Engineer: The target is an SRPBCC family protein from Streptomycetaceae: MCATQITSKTLWNHGQYRIDVENPDPGGRAGQLHFQDQGNKGAKYQYDFKTGKFEGLPRSIEKAVGNTPGFIGAIRKGLSALGEG

The starting antibody Fv is: VH: QVQLQESGPGLVKPSETLSLTCTVSGYSISRGQWWGWIRQPPGKGLEWIGSIYYDGTTYYNPSLKTRVTISVDTSKNQFSLKLSSVTAADTAVYYCARLIRIYDYAFGTYLEWVDIWGQGTMVTVSS VL: QSALTQPPSASGSPGQSVTISCTGTSSDVLGGNSVSWYQQHPGKAPKLMIYEVSIRASGVPDRFSGSKSGNTASLTVSGLQAEDEADYYCSSYASGNRYVFGGGTKLTVL

Analyst: The structures and binding effects discussed here may be plausible, but all are computed, not measured.

Engineer: I number each chain sequentially, marking heavy and light residues H: and L: and leaving the target's unprefixed. What does H:D55E + H:T57L + H:I100D do?

Analyst: It ranks far lower than the start, with no reliable bound structure. In the parent's CDR-H2, H:D55 forms a salt bridge with target K50 and H:T57 hydrogen-bonds to it. Leucine lacks that hydroxyl, and H:D100 puts an acid near E84, so either could contribute.

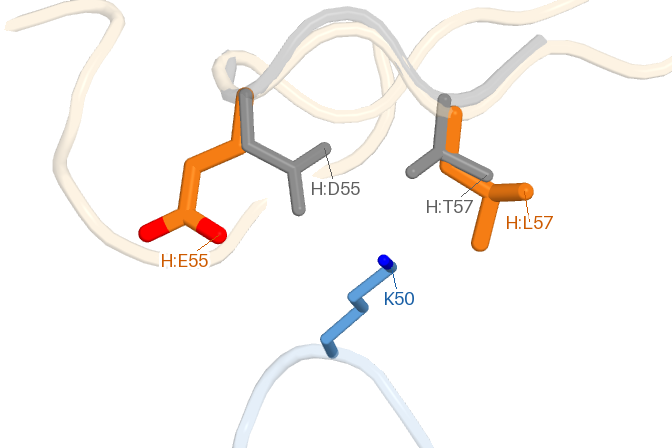
H:D55E + H:T57L near K50, overlaid on the parent's pose, with old side chains gray, new ones orange and target residues blue. The close-ups each come from a single predicted structure, whose polar contacts are dashed; some don't hold up in repeat predictions, and the text doesn't count them.

Engineer: What about H:G32A + H:L111A + L:Y51P?

Analyst: The modelled interface deteriorates. H:A32 in CDR-H1 settles against F49, but the other replacements give up glancing contacts with I72 and R76, and H:I102 loses its packing against helix residues I75 and L79. Proline in the light framework may also disturb the support for CDR-H3.

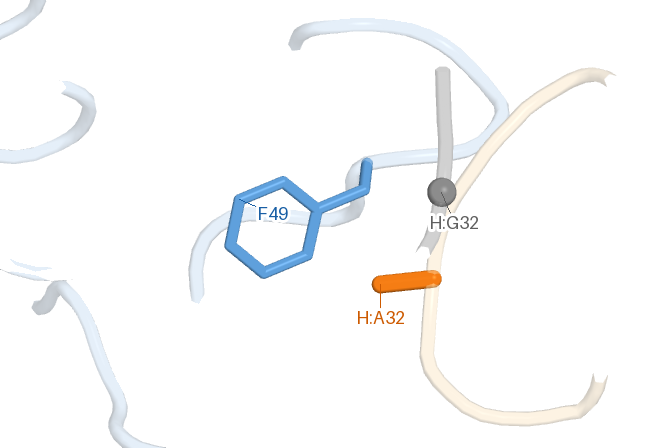
H:G32A beside target F49.

Engineer: And H:R98N + L:E52D + L:I55S?

Analyst: The ranking hardly moves, so the parent stays. The shorter L:D52 in CDR-L2 loses the salt bridge to R76, while H:W113 and L:Y51 come to rest against that arginine. Either the bridge is dispensable or the new packing compensates.

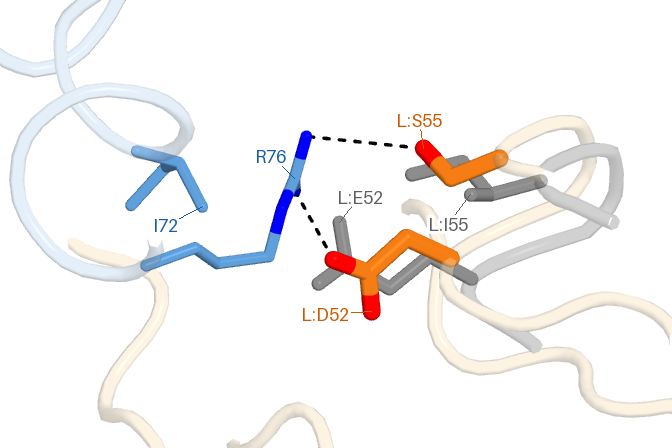
L:E52D + L:I55S with target I72 and R76.

Engineer: How does H:Y53W + H:R101A fare?

Analyst: Predicted binding is essentially unchanged, and neither replacement is kept. H:W53 still lies against F49 and K50, without tyrosine's hydrogen bond to the K50 backbone, so an aromatic surface may suffice there. H:A101 only brushes Y47 and G52, as the arginine does.

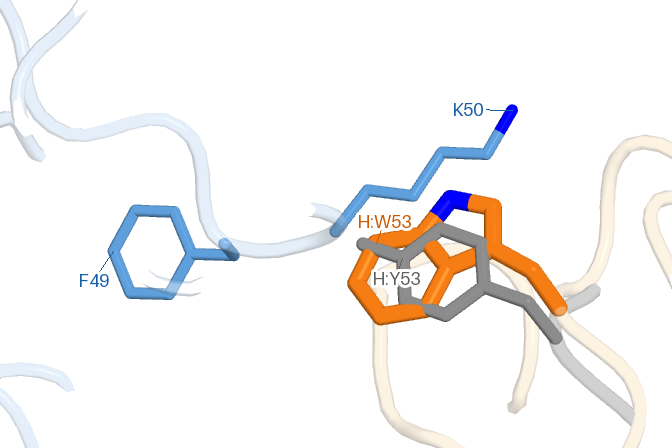
H:Y53W next to target F49 and K50.

Engineer: Suppose the combination is H:Y53W + H:D55Y + H:Y110S.

Analyst: That is predicted to destabilize the complex severely, leaving no dependable pose. Since H:Y53W is tolerated in the previous variant, suspicion falls on the others. H:D55Y removes the charge that pairs with K50, whereas H:Y110 only grazes T51 and K53 in the parent.

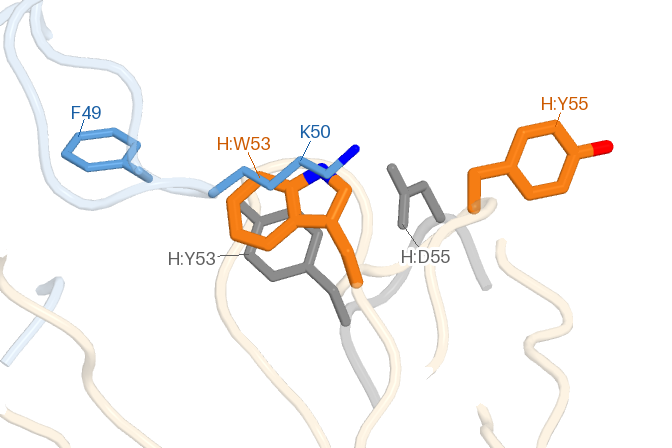
H:Y53W + H:D55Y with target F49 and K50.

Engineer: What happens with H:Y105F + H:A106I in CDR-H3?

Analyst: This variant ranks lower. Phenylalanine keeps contact with E62 and F71, but the hydrogen bond to the F54 backbone goes, along with packing on strand residues K53 and F54. H:I106 meets N67 just as alanine does, making the missing hydroxyl the likelier cause.

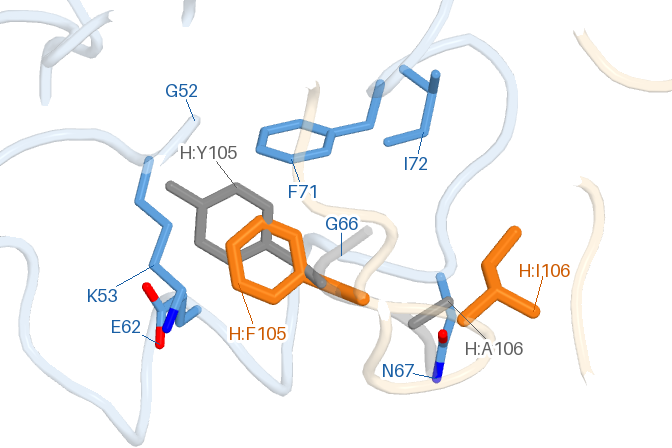
H:Y105F + H:A106I among target K53, E62, N67 and F71.

Engineer: How about H:W34E + H:R101N + L:I55Y?

Analyst: Binding is predicted to diminish sharply, and the antibody cannot be placed with confidence. The parent's H:W34 donates a hydrogen bond to the K50 backbone, which glutamate cannot reproduce. The other positions make only marginal contact, so losing the indole is a plausible explanation.

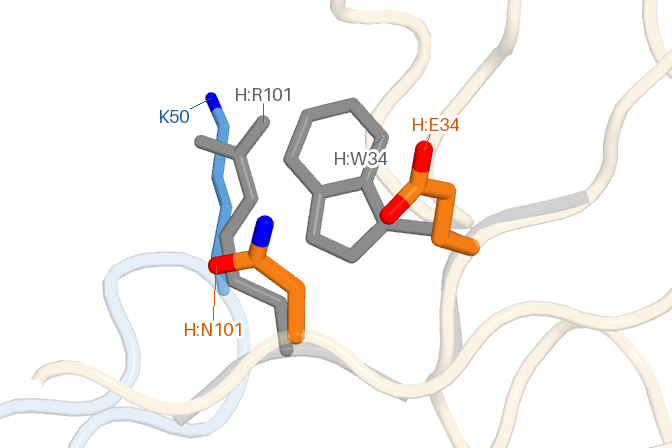
H:R101N + H:W34E near target K50, superimposed on the parent's pose.

Engineer: What comes of H:I100R + H:Y103H + H:Y110R?

Analyst: The modelled interface improves, and this becomes the parent. H:R100 hydrogen-bonds to the backbone of E84, which isoleucine merely skims. H:H103 retains the backbone pairing with G52 and adds a hydrogen bond to E62, while H:R110 has no lasting contact. Polar donors seem to suit these acidic patches, though the credit cannot be divided.

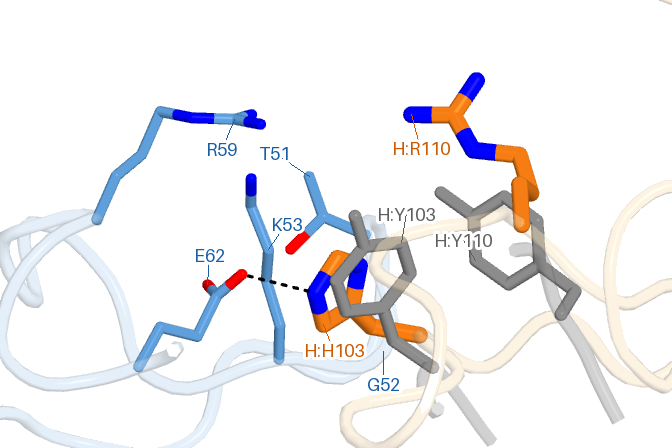
H:Y103H + H:Y110R with target T51, G52, K53, R59 and E62.

Engineer: And H:R100I + H:H103Y + H:A106P on that parent?

Analyst: It ranks lower and is dropped. The reversions remove the hydrogen bonds these positions make to the E84 backbone and to E62. H:P106 adds packing against N67 and I72, which apparently cannot compensate, although proline's rigidity might carry its own cost.

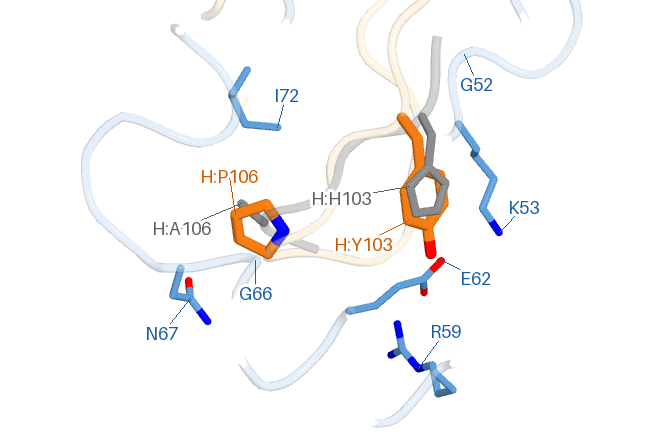
H:H103Y + H:A106P near target G52, K53, E62, N67 and I72.

Engineer: What is the outcome of H:R101K + H:Y105D + L:I55V?

Analyst: A large destabilization is predicted, with no trustworthy arrangement of the complex. The parent's H:Y105 sits between strand and helices, against K53, F54, E62, F71 and I75. Aspartate would leave the hydrophobic residues uncovered and bring a like charge toward E62, probably outweighing the conservative replacements.

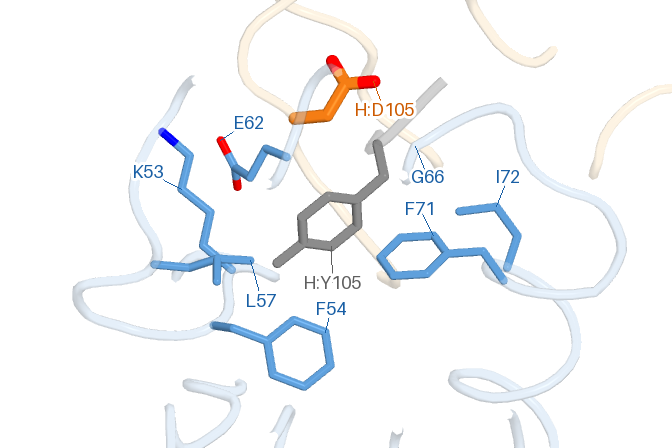
H:Y105D amid target K53, F54, E62 and F71.

Engineer: Where does H:Q33R + H:A106V + H:V114I land?

Analyst: It is predicted to boost binding, and all three replacements carry forward. H:R33 turns a hydrogen bond with E84 into a salt bridge. H:V106 rests against N67 and its backbone hydrogen-bonds to R59. H:I114 makes no consistent target contact, so any contribution is presumably indirect.

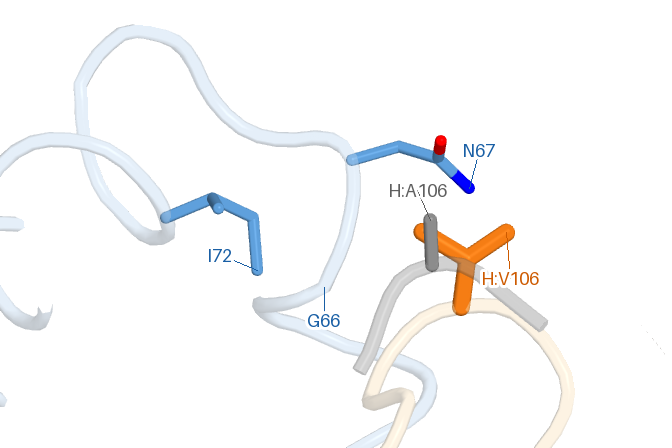
H:A106V beside target G66, N67 and I72.

Engineer: What does H:R33D + H:D55Y + H:Y105L give?

Analyst: It ranks far below the parent, and no convincing pose emerges. H:D33 would face E84 with the same charge, H:Y55 cannot form the salt bridge to K50, and H:L105 lacks both ring and hydroxyl. Any of these could be responsible.

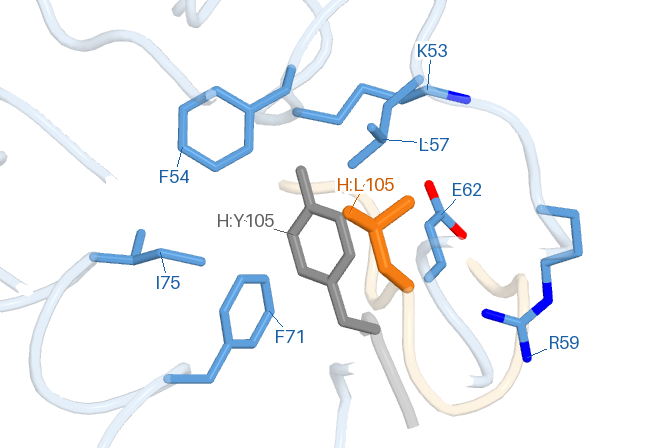
H:Y105L placed on the parent's pose, with target F54, E62, F71 and I75.

Engineer: And H:W34G + H:R101Y + H:H103E?

Analyst: The modelled interface deteriorates badly, and its geometry becomes uncertain. Glycine removes the indole lying against K50, tyrosine replaces an arginine that contacts T51, and glutamate puts an acid where histidine bonds to E62. Lost packing and charge repulsion are both reasonable suspects.

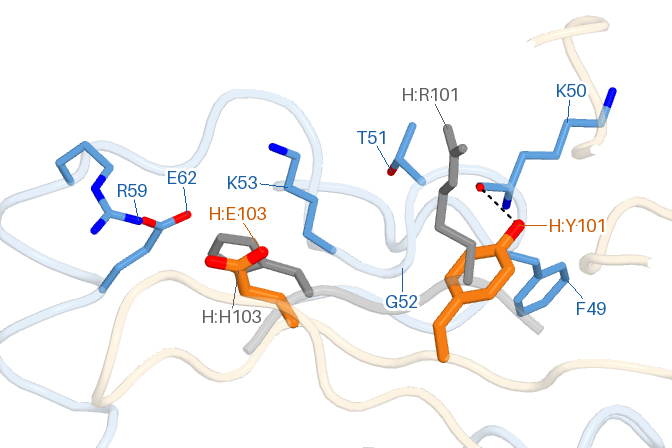
H:H103E + H:R101Y around target T51, G52, K53 and E62.

Engineer: How does H:R100Q + H:Y105F compare?

Analyst: It is predicted to diminish binding greatly. H:Q100 loses the hydrogen bonds to the E84 and G85 backbones, and the H:R33 salt bridge disappears too. H:F105 keeps much of its packing but again lacks the bond to F54, suggesting that packing alone is insufficient.

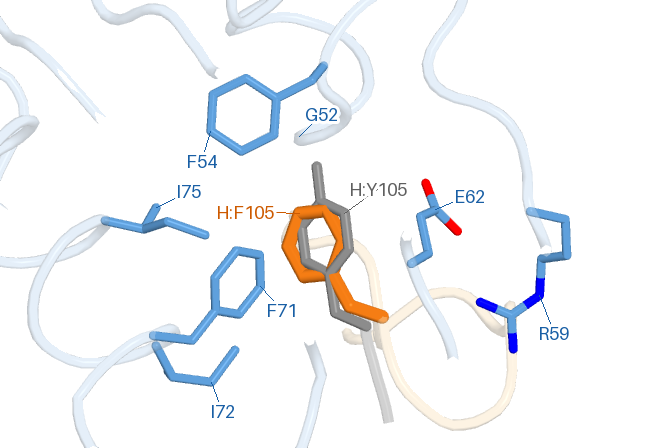
H:Y105F with target F54, R59, E62, F71 and I75.

Engineer: What about H:G32V + H:I102L?

Analyst: This pair is predicted to stabilize the complex and forms the new parent. H:V32 fits against F49 and E84, which glycine scarcely reaches, while H:L102 stays at the fringe of Y47, T51 and G52. Nearby, H:Y105 gains a hydrogen bond to the G52 backbone as H:H103 loses its own, hinting that CDR-H3 resettles.

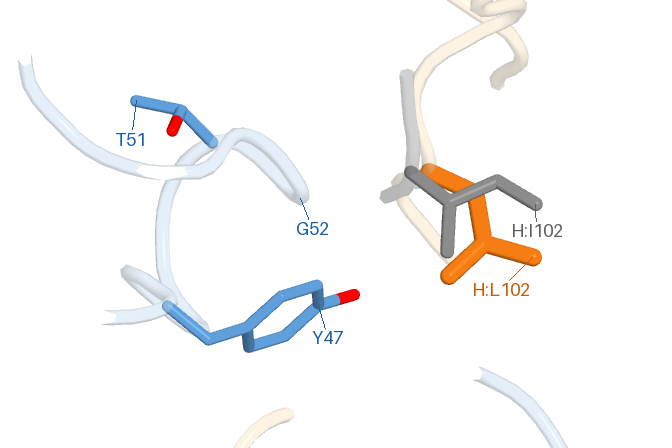
H:I102L near target Y47, T51 and G52.

Engineer: What follows from H:V32G + L:Y93H + L:N97D?

Analyst: It ranks about level with the parent, which is retained. Valine's packing on F49 and E84 goes, H:R101 regains contact with T51, and neither CDR-L3 position engages the target steadily. The previous gain may therefore owe more to H:I102L, though that residue's own contacts do not explain it.

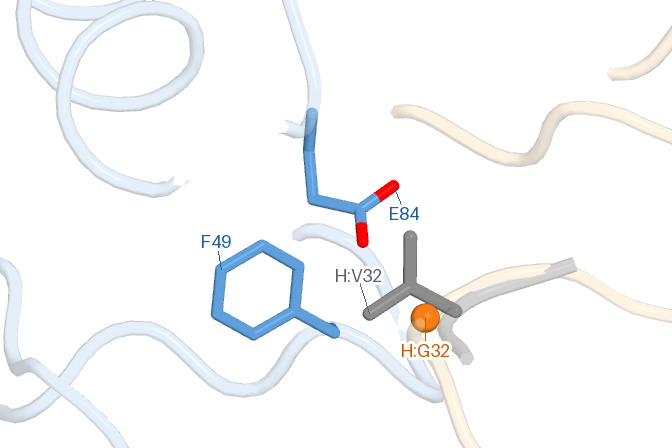
H:V32G beside target F49 and E84.

Engineer: And H:R33S + H:G108L?

Analyst: That variant ranks much lower. Serine gives up the salt bridge to E84, and H:R100 switches from that residue's backbone to its side chain. H:L108 gains contact with R59, but replacing glycine may strain CDR-H3, so the loss cannot be assigned to H:R33S alone.

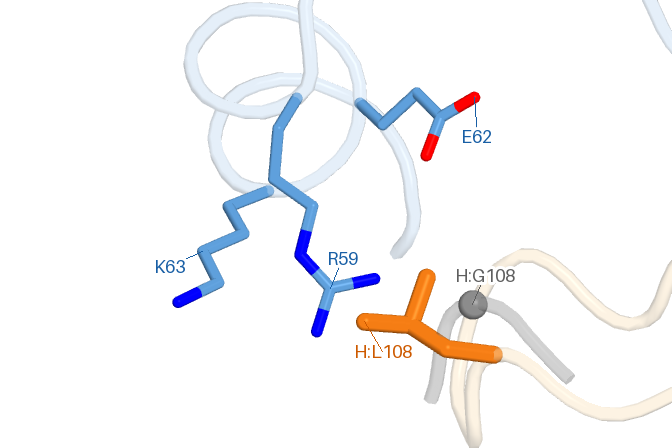
H:G108L with target R59, E62 and K63.

Engineer: Which design is best overall?

Analyst: The one carrying H:G32V + H:Q33R + H:I100R + H:I102L + H:Y103H + H:A106V + H:Y110R + H:V114I. It ranks far higher than the start and has a confidently predicted interface.

Its sequence is: VH: QVQLQESGPGLVKPSETLSLTCTVSGYSISRVRWWGWIRQPPGKGLEWIGSIYYDGTTYYNPSLKTRVTISVDTSKNQFSLKLSSVTAADTAVYYCARLRRLHDYVFGTRLEWIDIWGQGTMVTVSS VL: QSALTQPPSASGSPGQSVTISCTGTSSDVLGGNSVSWYQQHPGKAPKLMIYEVSIRASGVPDRFSGSKSGNTASLTVSGLQAEDEADYYCSSYASGNRYVFGGGTKLTVL

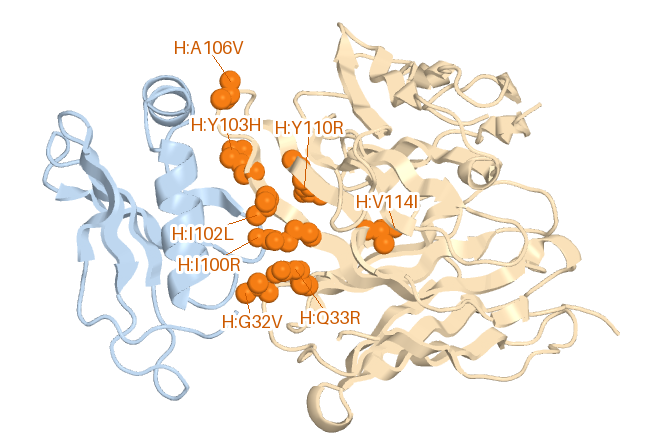
The whole final complex, with the target pale blue, the binder pale orange and side chains that differ from the start as orange spheres.

Engineer: What does this target want from a binder?

Analyst: The predictions favor a heavy chain that engages three regions. Around E84 at the target's acidic tail, they favor positive charge and hydrogen-bond donors: H:R31, H:R33, H:R100 and H:Y27. Around K50, they favor the acid H:D55, the hydroxyl of H:T57, the indole of H:W34 and an aromatic ring at H:53.

Between the target's strand and helices, they favor tyrosine at H:105, which combines hydrophobic packing with a hydrogen bond to the strand backbone. Beside it, H:H103 offers a donor to E62 and H:V106 a compact nonpolar surface to G66 and N67. Leucine at H:102 may help indirectly, while H:32 and L:52 appear more tolerant.

The lower-ranked variants suggest avoiding acids facing E84 or E62, loss of the charge or indole beside K50, and removal of the ring or hydroxyl of H:Y105. Every variant combines replacements, so each of these preferences remains an inference.